User: The target is a fungal SCP2 domain-containing protein: MSVSVDGFKSSLAFSQLKVGIDGLSATEKQAMVKQTGAVFEFLVKNAAGAQQAWTLDLKNQAGLTLEKGEVTKEAGAKPDITISVKDEDFVALAQGKLNGQKAFMSGKIKVKGAVMLATSKYN

The starting nanobody, numbered sequentially, is: QVQLVESGGGLVQPGGRLRLSCAASGFTGIIIRMQWYRQSPGTERELVAAIGILLRTIDYGDSVKGRFTISRDNAKTTVYLEMNSLKPEDTATYYCSADTLLIEYWGRGTQVTVSS

Structure prediction before any mutation:
Amino acid sequence: MSVSVDGFKSSLAFSQLKVGIDGLSATEKQAMVKQTGAVFEFLVKNAAGAQQAWTLDLKNQAGLTLEKGEVTKEAGAKPDITISVKDEDFVALAQGKLNGQKAFMSGKIKVKGAVMLATSKYN
Amino acid sequence: QVQLVESGGGLVQPGGRLRLSCAASGFTGIIIRMQWYRQSPGTERELVAAIGILLRTIDYGDSVKGRFTISRDNAKTTVYLEMNSLKPEDTATYYCSADTLLIEYWGRGTQVTVSS
């Protein structure tokens, strides 16, 4: 299923992420879900001012999934964390050309919800 | 506690090989990428190799292409650096780093010395 959205440069990054996810074994997916246990929502704004969401679900027992759109309302679902970012900045983050910590400190990404999930500091 | 622990460094002769390991522990969120950097005294830190954990991407610094190979254990958050055809210029402290969404974590490094 395609996760590409016209007008968003981030579509390539999300499509590559989808391919990577689809290439993981069931065991690998379950390990990542067990480690994280959260639903991430990415709100991406393009140069034209349009906003598009992508949802990365690392919580469901069916495994790790990536879908375009907001978290569905089925079973009262909400994202545990929402990441807001400009289209160009998301692409740079995905390519490793922009550091996530620097982007957060400079306001290029904004985080709502369980911020410590984005830092991976649960112990 | 979040930790990155490098191992496998040491002294080796030119033309030799080493295998570095980096084990990540204490992470409960997403690690997006893991990387190897190196630094010699008096120089800037340089990227050696990077591997995407969810993205299927691999990048190498120009000076190590064809000689070094980065790989990962998908069931564990562990990355490896196979270093072949080692040269004196590869002498450096090698650091593992892990990018999460908001924070980049660093290991304390392992020394690689290539000398006769």
């Amino acid at each position: 299923m395609s996760v590409s959205v016209d007008g968003f440069k981030s579509s390539l990054a999300f499509s590559q992420l989808k391919v990577g996810i689809d290439g993981l074994s069931a065991t690998e997916k379950q390990a990542m879900v067990k480690q994280t246990g959260a639903v991430f929502e990415f709100l991406v704004k393009n140069a034209a001012g349009a906003q598009q969401a992508w949802t990365l679900d690392l919580k469901n027992q069916a495994g790790l999934t990536l879908e375009k759109g907001e978290v569905t309302k089925e079973a009262g679902a909400k994202p545990d964390i929402t990441i807001s970012v400009k289209d160009e900045d998301f692409v740079a983050l995905a390519q490793g050309k922009l550091n996530g910590q620097k982007a957060f400190m400079s306001g290029k990404i904004k985080v709502k919800g369980a911020v410590m999930l984005a830092t991976s500091k649960y112990n | 506690q979040v930790q990155l622990v490098e191992s496998g460094g040491g002294l080796v002769q030119p033309g030799g090989r080493l295998r570095l390991s980096c084990a990540a522990s204490g992470f409960t969120g997403i690690i997006i990428r893991m990387q190897w950097y190196r630094q010699s005294p008096g120089t800037e830190r340089e990227l050696v190799a990077a591997i995407g954990i969810l993205l299927r991407t691999i990048d190498y610094g120009d000076s190590v292409k064809g000689r070094f190979t980065i790989s990962r254990d998908n069931a564990k958050t562990t990355v490896y650096l196979e270093m072949n055809s080692l040269k004196p210029e590869d002498t450096a402290t090698y650091y593992c780093s892990a990018d999460t969404l908001l924070i980049e974590y660093w290991g304390r490094g392992t020394q690689v010395t290539v000398s006769s």

Expert: All structures and binding outcomes here are computational estimates, and none has been measured.

User: What happens to the nanobody in the first trial, G29Y+L54P?

Expert: It scores below the start, which remains the current lead. G29 in CDR1 only grazes the target, while L54 in CDR2 rests against target L17 and M32. The variant has no reliable pose, so either tyrosine's bulk or proline's backbone restriction could be responsible.

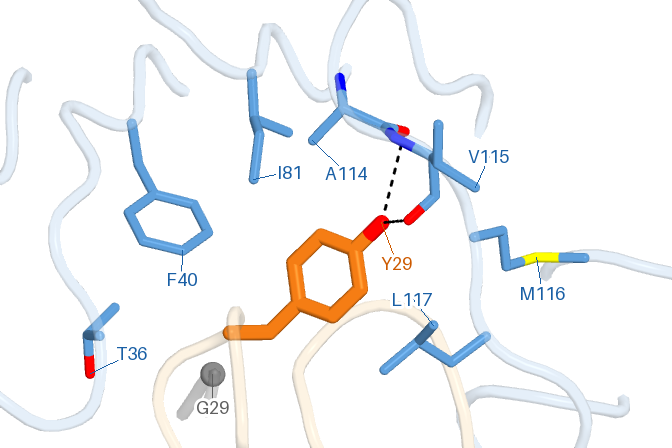
G29Y is shown near target T36, F40 and L117, with the old side chain gray, the new one orange and target residues blue. Here and below, any dashes link polar atoms that lie close in one sampled model; some don't hold up in repeat predictions, and the text doesn't count them.

User: How about I30L+L102I?

Expert: This pair is predicted to stabilize the complex and becomes the current lead. In CDR1, L30 keeps the contacts with target F40 and L58 but loses a backbone hydrogen bond to S120. In CDR3, I102 still meets target F104, I109, A118 and T119, though the V111 contact and backbone bonds to Q101 and A118 drop out. Both substitutions reshape a hydrophobic side chain, but these losses do not explain the gain.

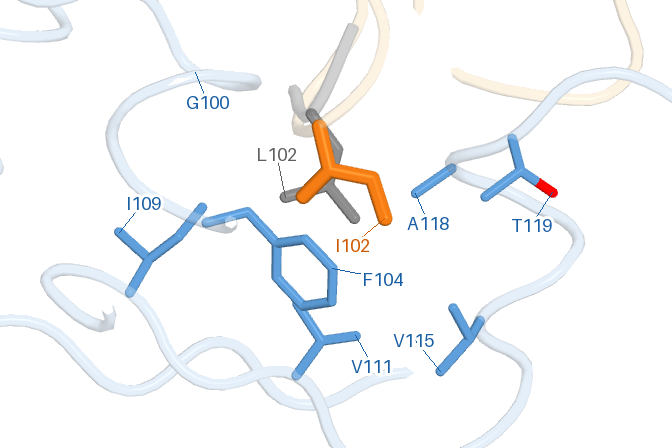
L102I is shown with target F104, I109, V111 and A118.

User: What does T28Q+R33L do?

Expert: It ranks worse than the current lead. T28 and R33, both in CDR1, make only glancing contact, near target Q35 and Q95 respectively. With no dependable model of the variant complex, the cause is unclear.

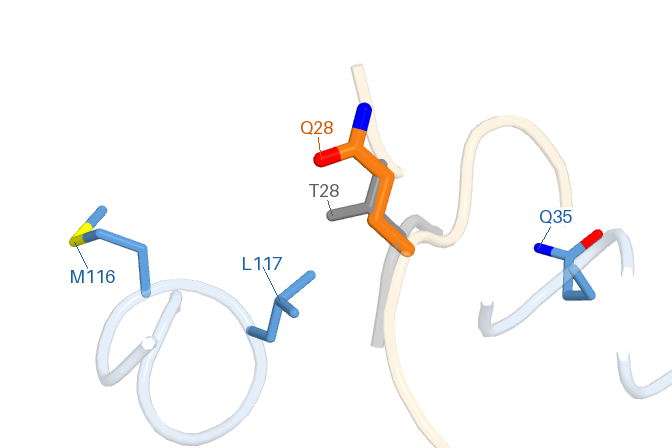
T28Q is shown near target Q35, M116 and L117.

User: And L55I+R56G in CDR2?

Expert: The pair is predicted to be harmless, ranking about level, and is not kept. I55 holds on to target Q16 and L17 but loses A94. Glycine gives up R56's contact with target G20 and its hydrogen bond to the G23 backbone, which suggests those interactions are dispensable.

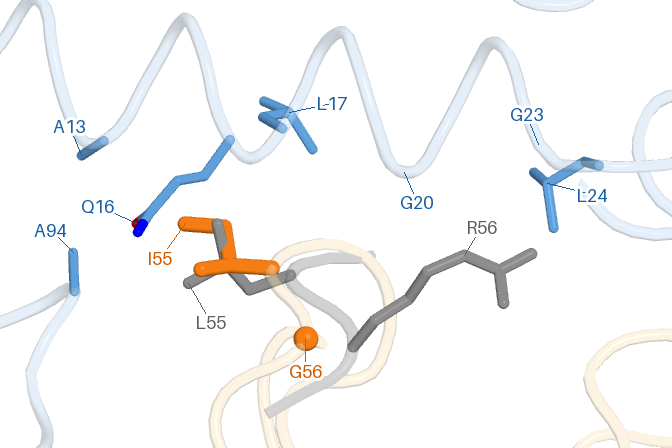
L55I+R56G is shown with target Q16, L17, G20, G23 and A94.

User: What about D99Y+Y105Q in CDR3?

Expert: It scores far below the current lead. D99 only brushes target N99, whereas Y105 lies against target S120 and hydrogen-bonds to the backbone of T119 and S120. Losing that tyrosine or adding a ring at 99 could be costly, but the variant's placement is too uncertain to tell.

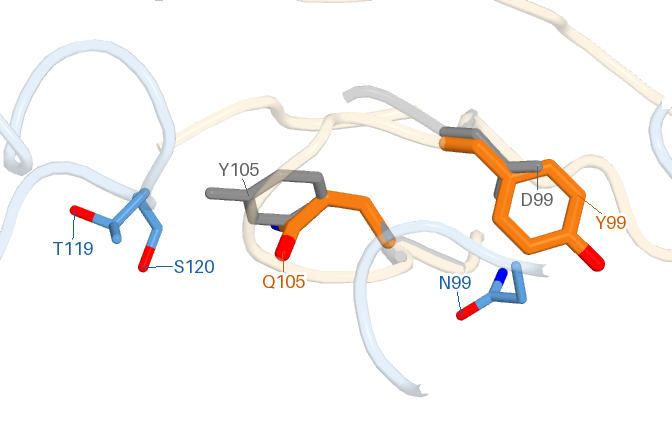
D99Y+Y105Q is laid onto the earlier design's pose near target N99, T119 and S120.

User: How does R56L fare alone?

Expert: Predicted binding is essentially unchanged, so the current lead stays. Leucine still touches target G20 but cannot hydrogen-bond to G23. Elsewhere, CDR1 gains contacts with target T36, S120 and Y122, while others with Q16, E28 and L58 disappear. Arginine again seems optional here.

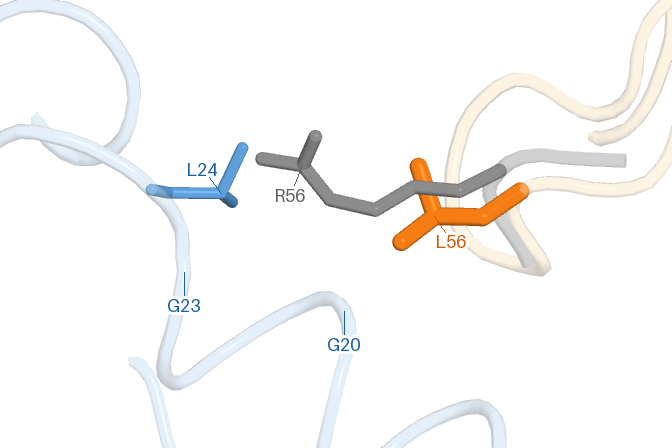
R56L is shown beside target G20, G23 and L24.

User: What comes of F27M+L54A?

Expert: It is predicted to diminish binding. F27 in CDR1 leans on target Q35, and L54 covers target L17 and M32. Alanine would cover less of that nonpolar patch, but the variant has no trustworthy pose, and the loss of the F27 ring may also count.

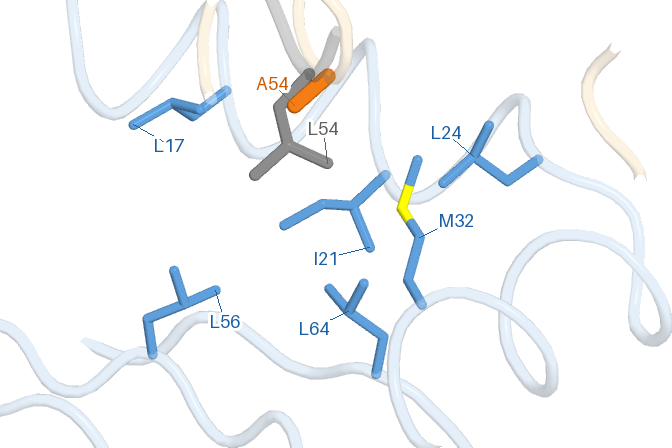
L54A is laid onto the earlier design's pose near target L17, L24 and M32.

User: And I103S+E104Q in CDR3?

Expert: Predicted to be helpful, this pair joins the current lead. S103 keeps the contact with target T119 using a smaller, polar side chain. Q104 removes a negative charge and loses the hydrogen bonds to target N99 and Q101. Meanwhile, nanobody G29 and L30 gain backbone bonds to target S120 and L117, and T100 meets target T119. Better seating of CDR1 may explain the gain, though neither substitution can be credited alone.

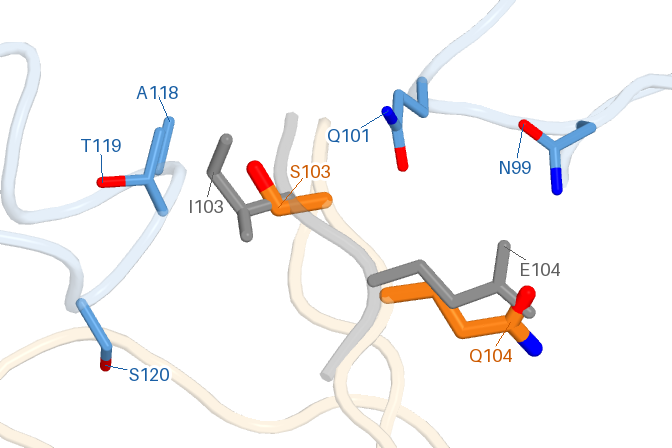
I103S+E104Q is shown with target N99, Q101 and T119.

User: What does L55M+I102K do?

Expert: It is predicted to destabilize the complex severely. L55 contacts target Q16 and L17. In the current lead, I102 nestles among target F104, I109, V111, A118 and T119, with a backbone bond to A118. Burying lysine's charge in this largely nonpolar site is a plausible cause, but no convincing pose emerges and methionine's share is unknown.

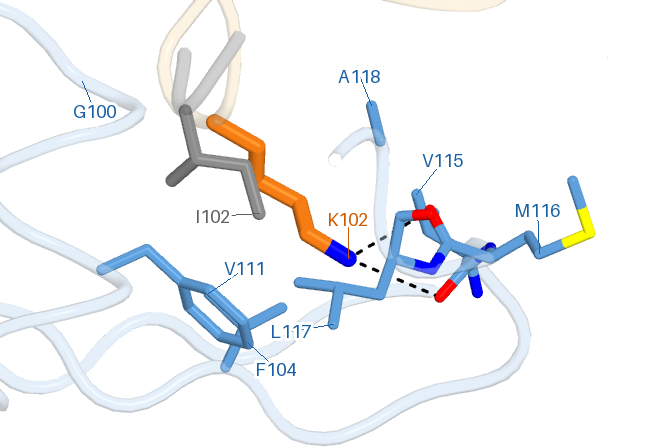
I102K is shown with target F104, V111 and A118.

User: How about L54D+R56W?

Expert: This ranks worse than the current lead. D54 abandons target L17 and M32 and only skims Q16 and G20, while W56 hardly reaches target V19 and G20. Nanobody L55 also loses target L17, and CDR1 loses backbone bonds. A carboxylate probably suits the nonpolar patch poorly, although tryptophan may contribute.

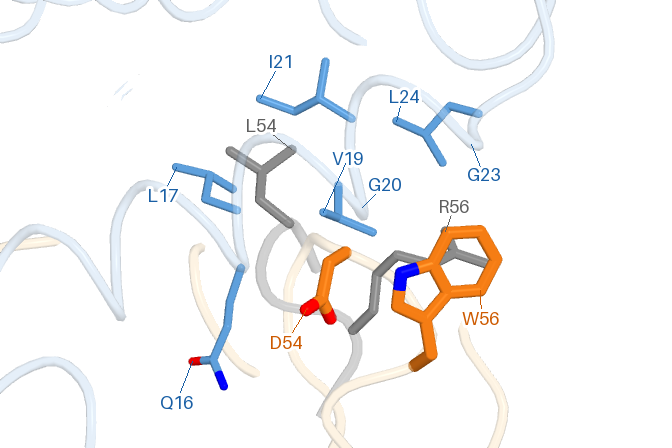
L54D+R56W is shown with target Q16, L17, V19 and G20.

User: What about I31K+I53G?

Expert: The variant scores well below the current lead. Position 31 in CDR1 trades a faint contact with target Q35 for one with N123, and position 53 in CDR2 makes no lasting contact either way. New contacts form at target A94 to G96, but CDR1 loses backbone bonds to S120 and the contact with F40. The isoleucines may support the loops rather than grip the target.

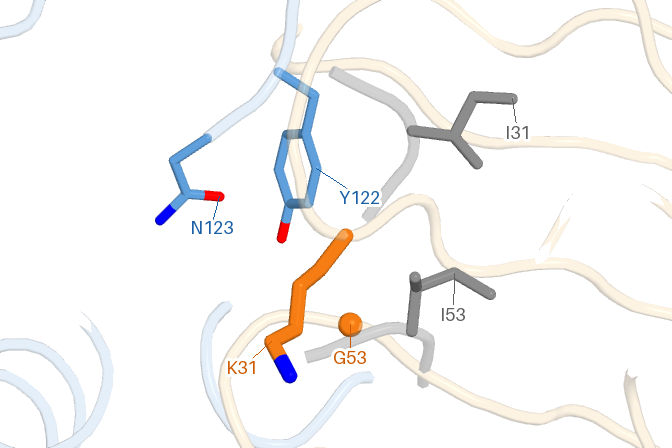
I31K+I53G is shown near target Y122 and N123, with the old binder laid onto the new pose.

User: And L55Y+S103P?

Expert: It is predicted to be harmful, despite added contacts. Y55 reaches target A94 as well as Q16 and L17, and P103 meets target A118 as well as T119. However, CDR1 again loses backbone bonds to target S120 and the contact with F40, which may outweigh these gains.

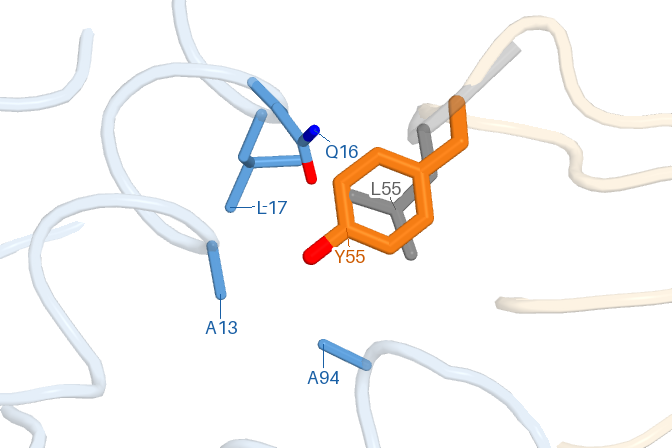
L55Y is shown with target Q16, L17 and A94.

User: What happens with T28Q+Q104L?

Expert: It ranks far worse, and the nanobody shifts on the target. T28's backbone bond to target S120 gives way to slight contacts with T36, A38 and V115, while L104 settles against target Q101. Nanobody G29, L30 and T100 also lose hydrogen bonds. Both trials containing T28Q score below their lead, but neither isolates it.

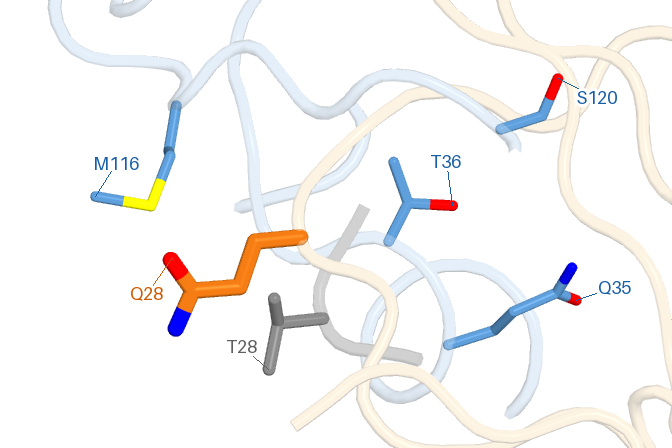
T28Q is shown near target Q35, T36, M116 and S120.

User: What about T28F alone?

Expert: It scores about the same as the current lead and is not adopted. The ring lies against target L117 and Y122, and the backbone still bonds to S120. Nanobody G29 switches its bonding from target S120 to Q35 and T36, and L30 loses its bond to target L117. The gains and losses appear to cancel.

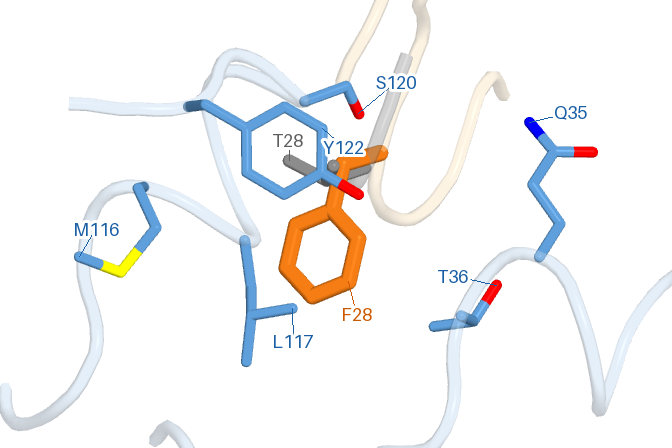
T28F is shown with target L117, S120 and Y122.

User: How does L54T+R56N do?

Expert: It is predicted to diminish binding sharply. T54 touches target L17 and G20 but not M32, and N56 leaves target G20 for a slight contact with Q16. CDR1 also loses backbone bonds. Since position 56 tolerates other substitutions, the shorter, more polar residue at 54 is the likelier cause.

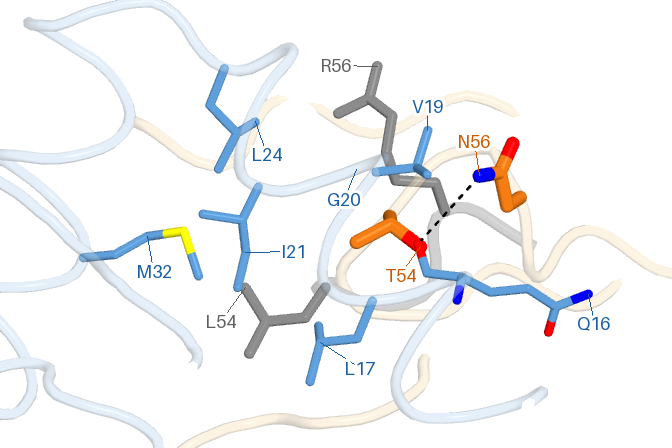
L54T+R56N is shown with target Q16, L17, G20 and M32.

User: And T100Y+Q104H in CDR3?

Expert: The pair scores below the current lead. T100 hydrogen-bonds to the backbone of target A118 and T119. Tyrosine instead lies along A118 to S120 and bonds to S120, while H104, like glutamine, scarcely meets target Q101. The lost bonds might matter, but the contacts do not settle the cause.

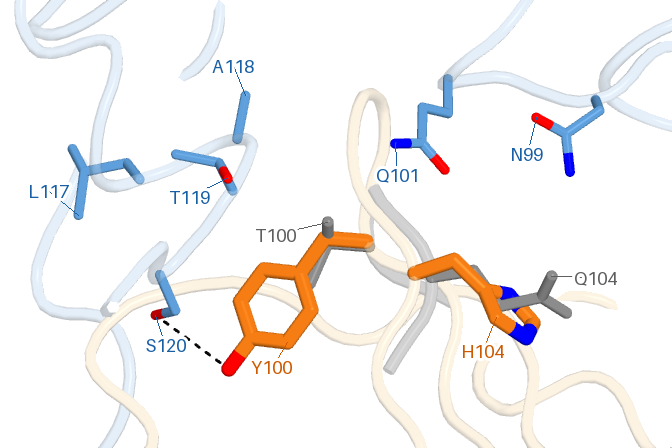
T100Y+Q104H is shown with target Q101, A118, T119 and S120.

User: What does L54K do by itself?

Expert: It is predicted to destabilize the complex greatly, and no credible pose is found. Lysine replaces the leucine that covers target L17 and M32. This isolates position 54 and, together with the other variants there, suggests the patch needs a sizeable nonpolar partner.

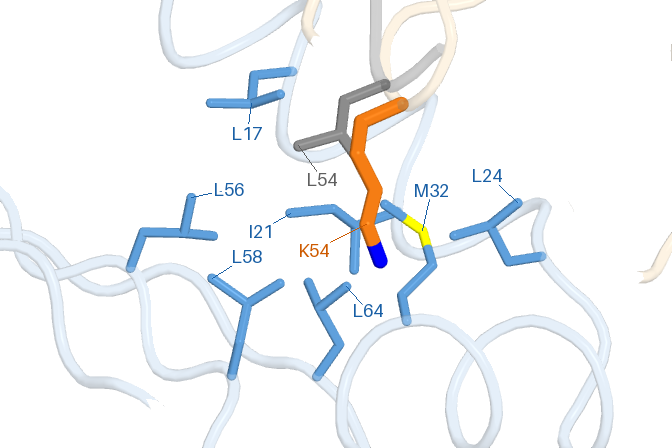
L54K is laid onto the earlier design's pose near target L17, L24 and M32.

User: What about T100E?

Expert: It is predicted to boost binding substantially and becomes the current lead. Glutamate trades threonine's bonds to the backbone of target A118 and T119 for bonds to both the backbone and side chain of S120, while still touching T119. Nanobody T28 gains hydrogen bonds to target M116, T119 and S120, though S103 and Y105 lose T119 contacts. A carboxylate can accept bonds from both amide and hydroxyl groups, which may organize this stretch of the target better than threonine or tyrosine does.

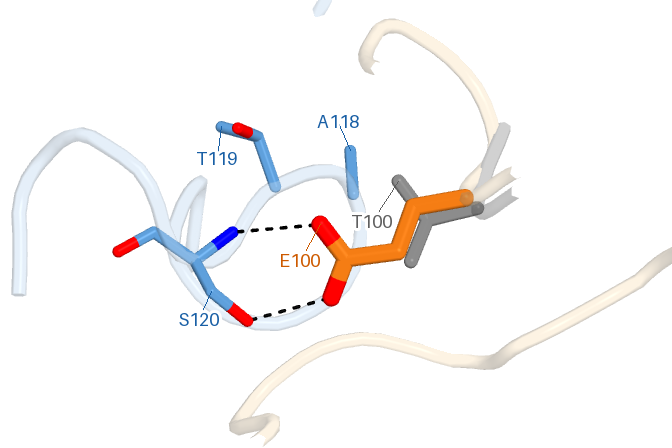
T100E is shown with target A118, T119 and S120.

User: And T28L?

Expert: It ranks worse than the current lead. Leucine keeps the backbone bond to target S120 and touches S120 and N123, but loses threonine's bonds to the M116 and T119 backbone and the S120 side chain. Nanobody G29 also loses its bond to target M116. The hydroxyl seems to matter with E100 present, whereas T28F is neutral in a lead lacking those bonds.

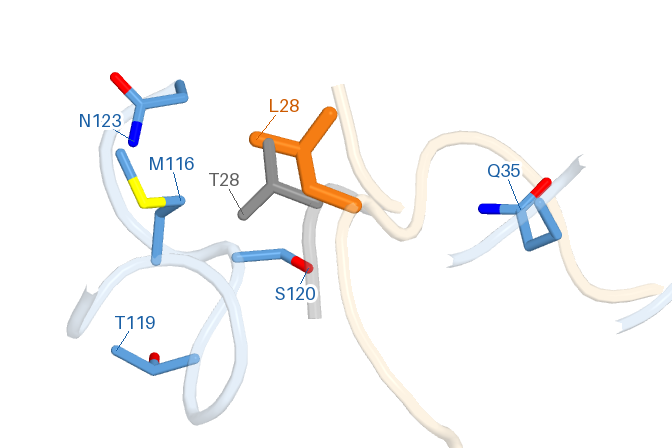
T28L is shown with target M116, T119, S120 and N123.

User: Which design is best overall, and what does this target want?

Expert: The best carries I30L+T100E+L102I+I103S+E104Q. It ranks far better than the start, with a moderately confident predicted interface: QVQLVESGGGLVQPGGRLRLSCAASGFTGLIIRMQWYRQSPGTERELVAAIGILLRTIDYGDSVKGRFTISRDNAKTTVYLEMNSLKPEDTATYYCSADELISQYWGRGTQVTVSS

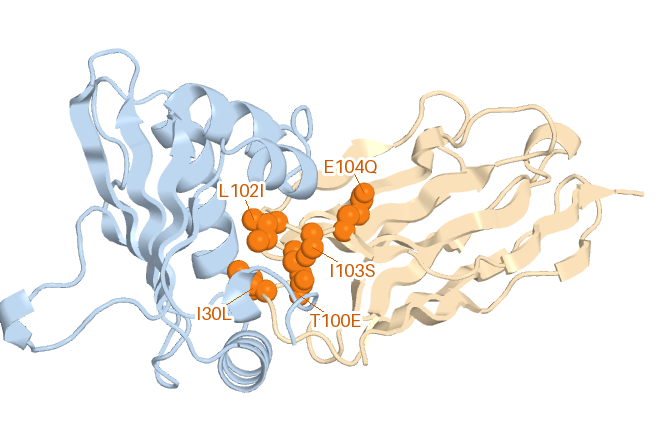
The whole final complex is shown with the target pale blue, the nanobody pale orange and the substituted side chains as orange spheres.

The predictions favor hydrophobic nanobody anchors: L54 against target L17 and M32, L30 against F40 and L58, L101 against F40 and I83, and I102 among F104, I109 and V111. They also favor hydrogen bonds to target M116 through K121, supplied by the nanobody's CDR1 and CDR3 backbones, a hydroxyl at 28 and, most clearly, a carboxylate at 100. Serine at 103 and glutamine at 104 are supported only as a pair, while position 56 accepts leucine, or glycine alongside L55I.

The predictions argue against charged, polar or small residues at nanobody position 54. Less directly, they caution against lysine at 102, replacing I31, I53 or Y105, and adding contacts at the expense of CDR1's hold on the target.